The target is a bacterial dual specificity protein phosphatase.

Target sequence: MPERFSWIITGKLAGMERPGLVSVLEEDLKFLKDTGIDIIVNLEEHLRNWDGFEVKHIPINDFKAPKLADIGEFVKFIDSKIQEGKRIVVHCYAGMGRTNIMLASYLVYLGMEPDKALDIVKEKRPDQSINEEQEEALREYSYIANDRKKI

Starting nanobody, numbered sequentially along the chain: EVQLVESGGGLVQPGGSLRLSCAASGFTGNVIYWSWVRQAPGKGLEWIGRIHYNGDINYNPSLKSLVTISRDNSKNTLYLQMNSLRAEDTATYYCARMDYTIDGNTVTIREYWGQGTTVTVSS

Modelled complex:
Amino acid sequence: MPERFSWIITGKLAGMERPGLVSVLEEDLKFLKDTGIDIIVNLEEHLRNWDGFEVKHIPINDFKAPKLADIGEFVKFIDSKIQEGKRIVVHCYAGMGRTNIMLASYLVYLGMEPDKALDIVKEKRPDQSINEEQEEALREYSYIANDRKKI
Amino acid sequence: EVQLVESGGGLVQPGGSLRLSCAASGFTGNVIYWSWVRQAPGKGLEWIGRIHYNGDINYNPSLKSLVTISRDNSKNTLYLQMNSLRAEDTATYYCARMDYTIDGNTVTIREYWGQGTTVTVSS
Repeated sequence: MPERFSWIITGKLAGMERPGLVSVLEEDLKFLKDTGIDIIVNLEEHLRNWDGFEVKHIPINDFKAPKLADIGEFVKFIDSKIQEGKRIVVHCYAGMGRTNIMLASYLVYLGMEPDKALDIVKEKRPDQSINEEQEEALREYSYIANDRKKI
Repeated sequence: EVQLVESGGGLVQPGGSLRLSCAASGFTGNVIYWSWVRQAPGKGLEWIGRIHYNGDINYNPSLKSLVTISRDNSKNTLYLQMNSLRAEDTATYYCARMDYTIDGNTVTIREYWGQGTTVTVSS
């Protein structure tokens, strides 16, 4: 199985490291199929495809803050696919930074405060490496996502 | 007990208008989406539209010009305004609600459905 595979939203949204990074790729892909994963979101800079999965590529520089546009694309895609009944896993290289901040972004999209979203991700994924710039991007996204209620 | 109760259905002539209501009670979770869905006799479910927690509203593109969704938070009620009704709008109209709950640090999404209200468009 891929390292750091864990559900953030049970049976709907998970995070992991890149398939085949530590364990055998074929075994990792079989695990994902057996788990019912339909879609893999790749956050690495280079596109990768795997037979039997829909792949969504949203390239984010390693250790850099995601752009607000990338967060927007990500949350809209996840939301659309969850509504279709799809099960989604998100990966970067190690599944510790970019994966975690983007998963937190979806929790903010659902209506959570950034601090709560980060707390959930940290508890579910204790090998996290979210940096200050990434947290600032999440807070900026949260402000924009909730600004409509002020008006 | 969690309840969604639709009302406002009935018989209406072609070209008429109706406003459907969906009253929610007993919910302890946090709303993500509150939606309208319909099912014409002998057909599958057809999504009409939804309102997101942040106030965003999304419609089925084929119905966008025919319907308006709104909510009243003080009454915990979702509305569907339908205008220029046609025979093909005859259906059972359901409201549905998607919530999240947090237990410890486990996030769960759950979907709830009402029993529906019937709209018949007939001359």

Every structure and outcome here is a computational prediction, and none has been tested in the laboratory.

The first mutant carries Y33→M in the binder's CDR1, where the tyrosine hydrogen-bonds to target D79 and Y109 and rests against Q83. Its predicted affinity sinks below that of the starting design, which remains the current lead. Methionine keeps only the Q83 contact. It has no hydroxyl to offer these polar partners, which probably explains the loss.

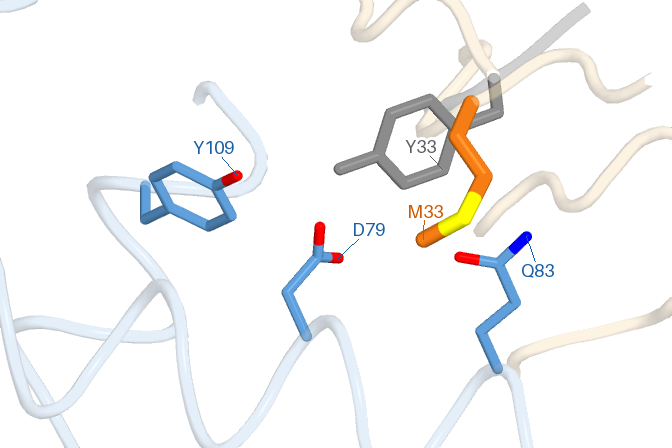
Y33→M beside target D79, Q83 and Y109, with the old side chain gray, the new one orange and the target's residues blue. In every panel, a dashed line is a polar contact in that particular model; some don't hold up in repeat predictions, and the text doesn't count them.

V107→F changes a CDR3 valine that nestles among target I9, M112 and I120. The predicted effect on binding is a large reduction. No reliable bound structure emerges, so new contacts cannot be assigned. Phenylalanine is hydrophobic like the surrounding patch, but its ring may be too big for the space.

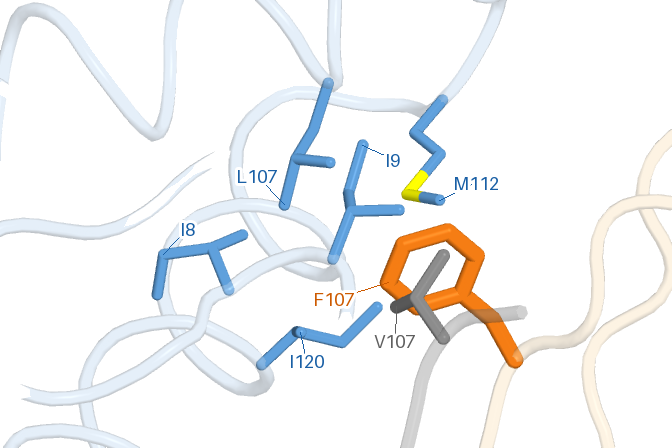
V107→F among target I8, I9, L107, M112 and I120.

Also in CDR3, Y100 lies against target L110 and M112. The binder is modified through Y100→A, and its computed affinity falls. The placement of this mutant is uncertain, but a methyl group is unlikely to cover the nonpolar surface that the ring spans.

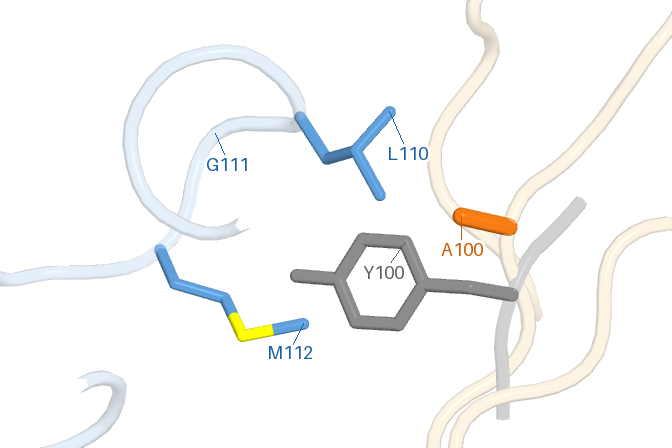
Y100→A near target L110, G111 and M112.

The next mutant pairs I32→F, at a CDR1 residue touching target L110, with V107→I, at the valine among target I9, M112 and I120. When you put both into the binder, predicted affinity falls steeply. The complex cannot be modelled with confidence. Both replacements add bulk at existing contacts, so crowding is plausible, though neither can be blamed individually.

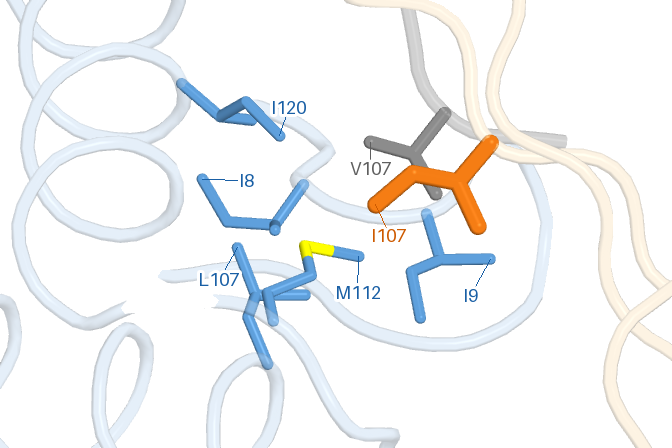
V107→I among target I8, I9, L107, M112 and I120.

T106→I replaces a CDR3 threonine that hydrogen-bonds to target K124. This mutant's affinity is expected to stay about level with the current lead, and the replacement is not kept. Isoleucine loses the bond and only grazes K124. The bond therefore seems to contribute little, as often happens when water can satisfy a lysine equally well.

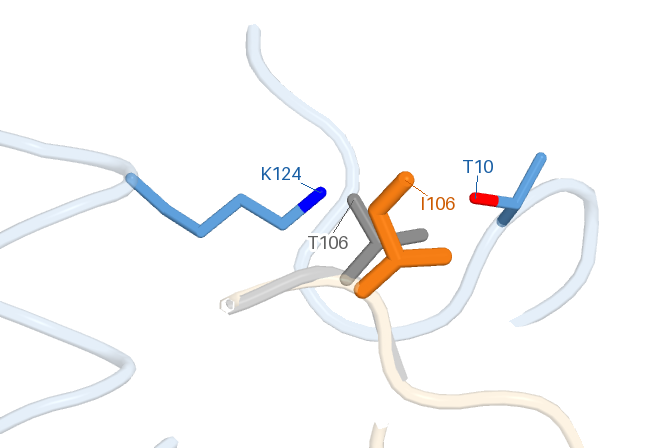
T106→I beside target T10 and K124.

Y100→L returns to the binder tyrosine that covers target L110 and M112. Judged against the current lead, the computed effect is a reduction in binding. Leucine reaches L110 but not M112. Elsewhere, binder H52 and T106 lose their hydrogen bonds to the target's Y109 backbone and K124, and binder I102 leaves target I120. Together with the alanine result, this suggests that the position needs the ring's reach as well as its nonpolar character.

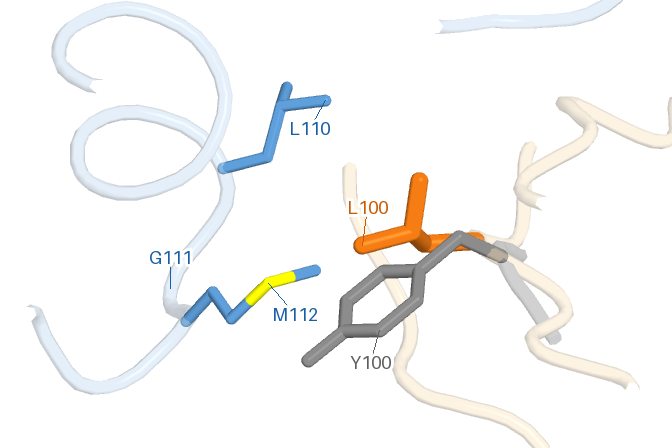
Y100→L near target L110, G111 and M112.

Binder V107, in contact with target I9, M112 and I120, now undergoes V107→Y. With this modification, modelled affinity falls sharply. There is no trustworthy bound arrangement to inspect. Like phenylalanine, tyrosine probably overfills the site, and burying its hydroxyl could add a further cost.

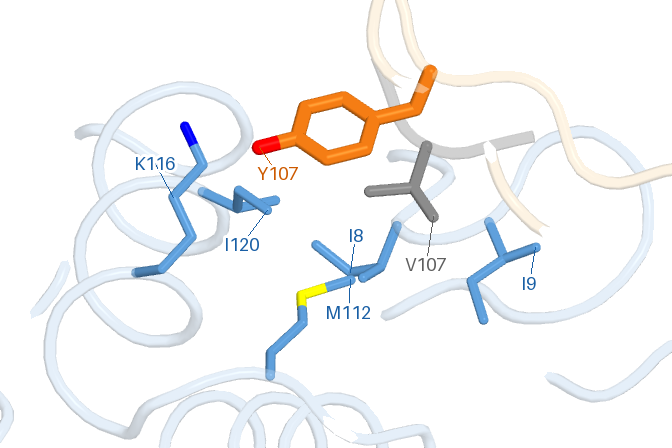
V107→Y laid onto the earlier design's pose, near target I8, I9, M112, K116 and I120.

Farther along CDR3, I109 leans on the target strand residues I9 and K12. When you introduce I109→N, predicted affinity drops far below the current lead. The binding geometry is too uncertain to describe. Asparagine is similar in size but polar, so it likely makes a poor partner for an isoleucine and the hydrocarbon stem of a lysine.

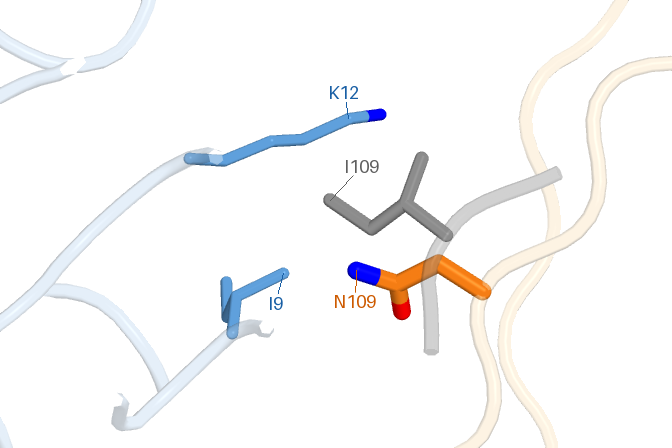
I109→N beside target I9 and K12.

I102→V and N105→G come together in CDR3. The isoleucine touches target M112, K116 and I120, while the asparagine touches target E123. The double mutant's predicted affinity rises, and it becomes the current lead. V102 retains the I120 contact, G105 skims target I120, E123 and K124, and binder V107 gains contact with target L107. Smaller side chains may let the loop settle more closely against the target helix, but the credit belongs to the pair.

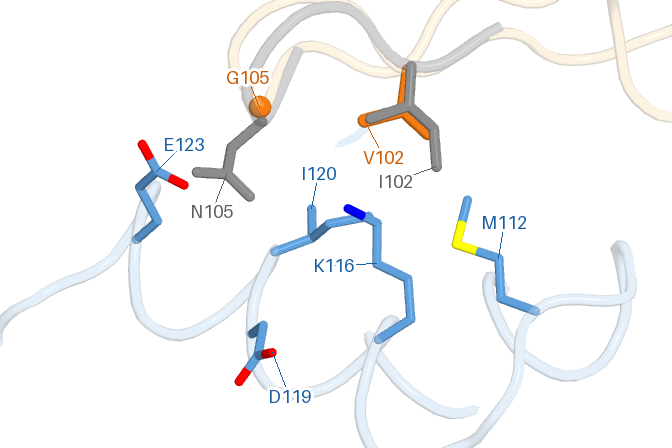
I102→V and N105→G near target M112, K116, D119, I120 and E123.

On this new background, D99→G replaces a CDR3 aspartate that has no persistent contact with the target. The predicted effect on binding is a reduction, so the aspartate stays. Glycine has no lasting contact either. Binder Y53 picks up target L110 and K149, but binder N54 loses its hydrogen bond to the backbone of target A145, and binder V107 parts from target L107. Direct contacts do not explain the result; glycine may make the loop too flexible.

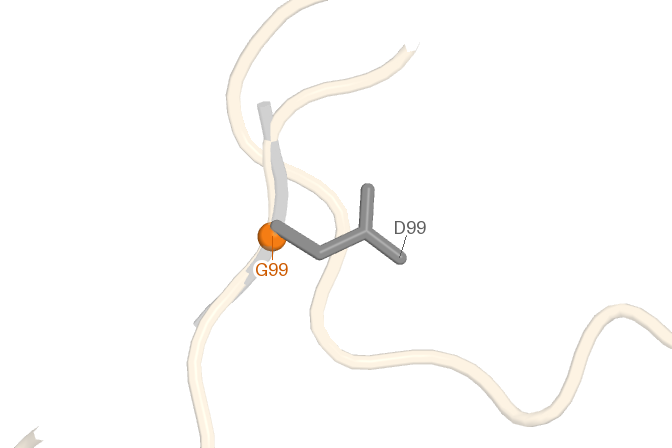
D99→G, with no target residue close enough to be drawn.

Y33→L and G105→W alter the binder tyrosine bonded to target D79 and Y109 and the glycine that skims target I120, E123 and K124. Through these replacements, computed affinity falls, and neither is kept. L33 touches only target Q83. W105 lies against target D119, I120 and E123, while binder V102 loses its contact with I120. The missing tyrosine hydrogen bonds are a likely cause, as with methionine, but tryptophan's own effect cannot be separated.

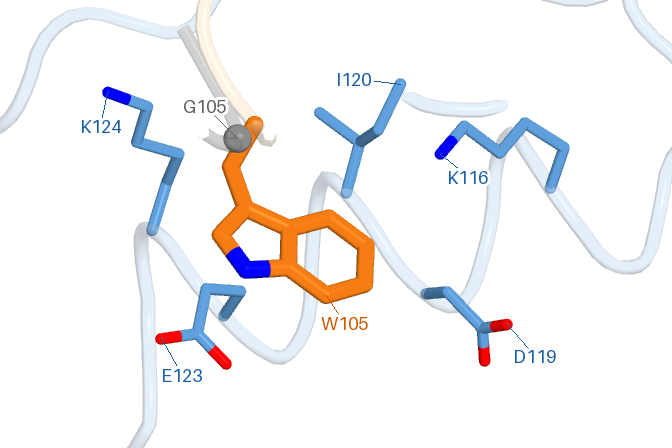
G105→W near target K116, D119, I120, E123 and K124.

V31→Y changes a CDR1 residue that just brushes target L110. It comes with V107→I, at the valine that contacts target I9, L107, M112 and I120 and shares a backbone hydrogen bond with target T10. When you make both replacements, predicted affinity falls, leaving the current lead in place. Y31 still only brushes L110. I107 keeps the hydrophobic partners but loses the backbone bond, and binder N54 loses its bond to target A145. Isoleucine may nudge the backbones apart, although no mutant tests it alone.

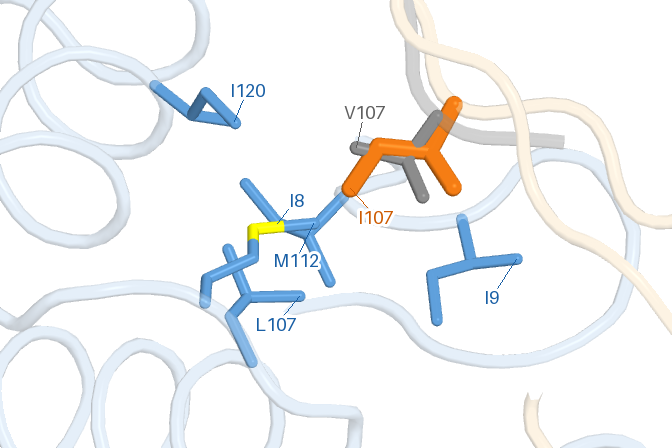
V107→I beside target I8, I9, L107, M112 and I120.

N58→S, at a CDR2 position with no stable target contact, is combined with T106→D, at the threonine bonded to target K124. This mutant's modelled affinity stays roughly level with the current lead, and the pair is not carried forward. D106 forms a salt bridge with K124, and other gains include a hydrogen bond from binder R50 to target Q83. However, binder V107 loses its links to target T10 and L107, and binder M98 slips off Q83. Gains and losses may cancel, and an exposed salt bridge often barely repays the cost of shedding water.

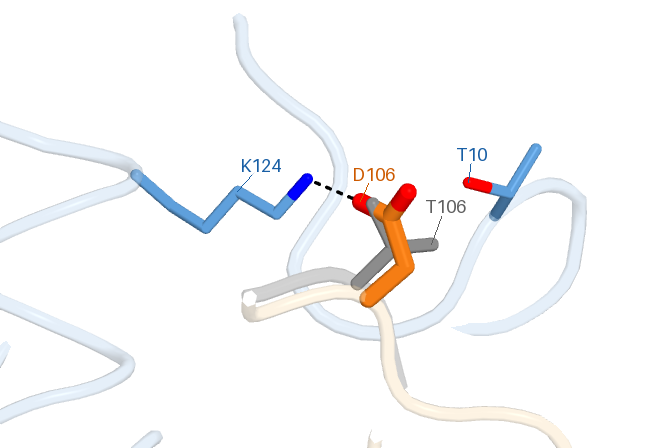
T106→D beside target T10 and K124.

Y53→H replaces a CDR2 tyrosine that sits against G111 in a target loop. The predicted effect on binding is an improvement, making this mutant the current lead. Histidine hydrogen-bonds to the backbone of target Y109, L110 and G111, and also to target N146, while fitting against L110, G111 and N146. Its compact ring, with nitrogens able to donate or accept hydrogen bonds, seems well matched to this exposed backbone. That apparently outweighs the loss of the backbone bond between binder V107 and target T10.

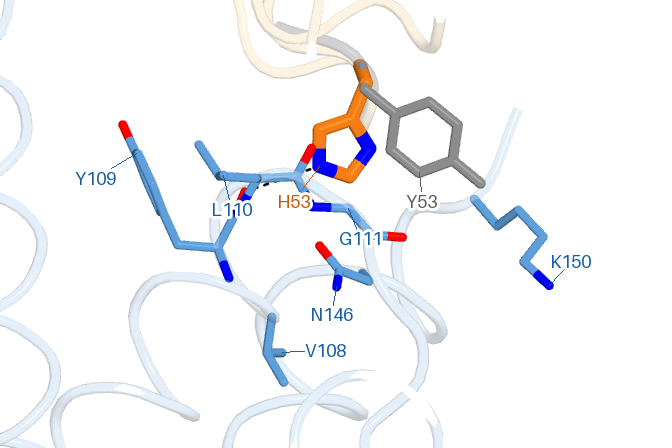
Y53→H near target Y109, L110, G111 and N146.

Near the base of CDR3, M98 makes only glancing contact with target Q83. The binder is modified through M98→Q, and its expected affinity rises, so the replacement is kept. Glutamine hydrogen-bonds to Q83, binder N54 gains contact with target K149, and binder V107 regains its backbone bond to target T10. An amide of about methionine's length probably suits this polar neighbour better.

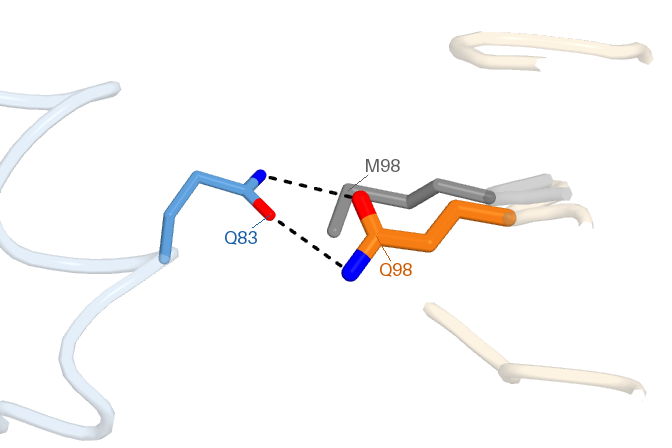
M98→Q beside target Q83.

The best design overall carries I102→V, N105→G, Y53→H and M98→Q. It is predicted to bind far better than the starting nanobody, with a confidently modelled interface.

Final sequence: EVQLVESGGGLVQPGGSLRLSCAASGFTGNVIYWSWVRQAPGKGLEWIGRIHHNGDINYNPSLKSLVTISRDNSKNTLYLQMNSLRAEDTATYYCARQDYTVDGGTVTIREYWGQGTTVTVSS

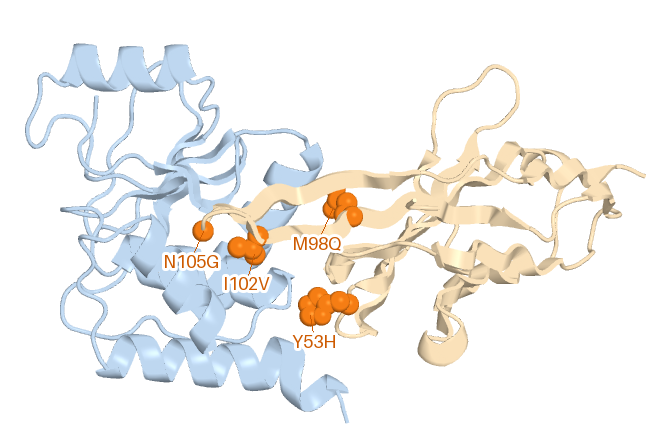
The whole final complex, with the target pale blue, the binder pale orange and the side chains that differ from the start as orange spheres.

For this target, the predictions favor closely sized hydrophobic side chains in CDR3. Binder V107 fits among target I9, L107, M112 and I120 while its backbone pairs with target I8 and T10. Beside it, binder I109 covers target I9 and K12, and the ring of binder Y100 spans target L110 and M112. The small binder residues V102 and G105 are favored as a pair beside the helix bearing target I120.

Around this core, the predictions favor polar groups with well-placed partners. Binder Y33 bonds to target D79 and Y109, binder H53 to the target's Y109–G111 backbone and N146, and binder Q98 to target Q83. Binder R50 and D56 form salt bridges with target D79 and K149, respectively, and binder H52 and N54 bond to target backbone, although no mutant tests these positions. Binder position 106 appears tolerant, with no clear benefit from a charge.

The predictions argue against aromatic rings at binder position 107, a polar residue at 109, smaller side chains at 100, glycine at 99 and giving up the hydrogen-bonding tyrosine at 33.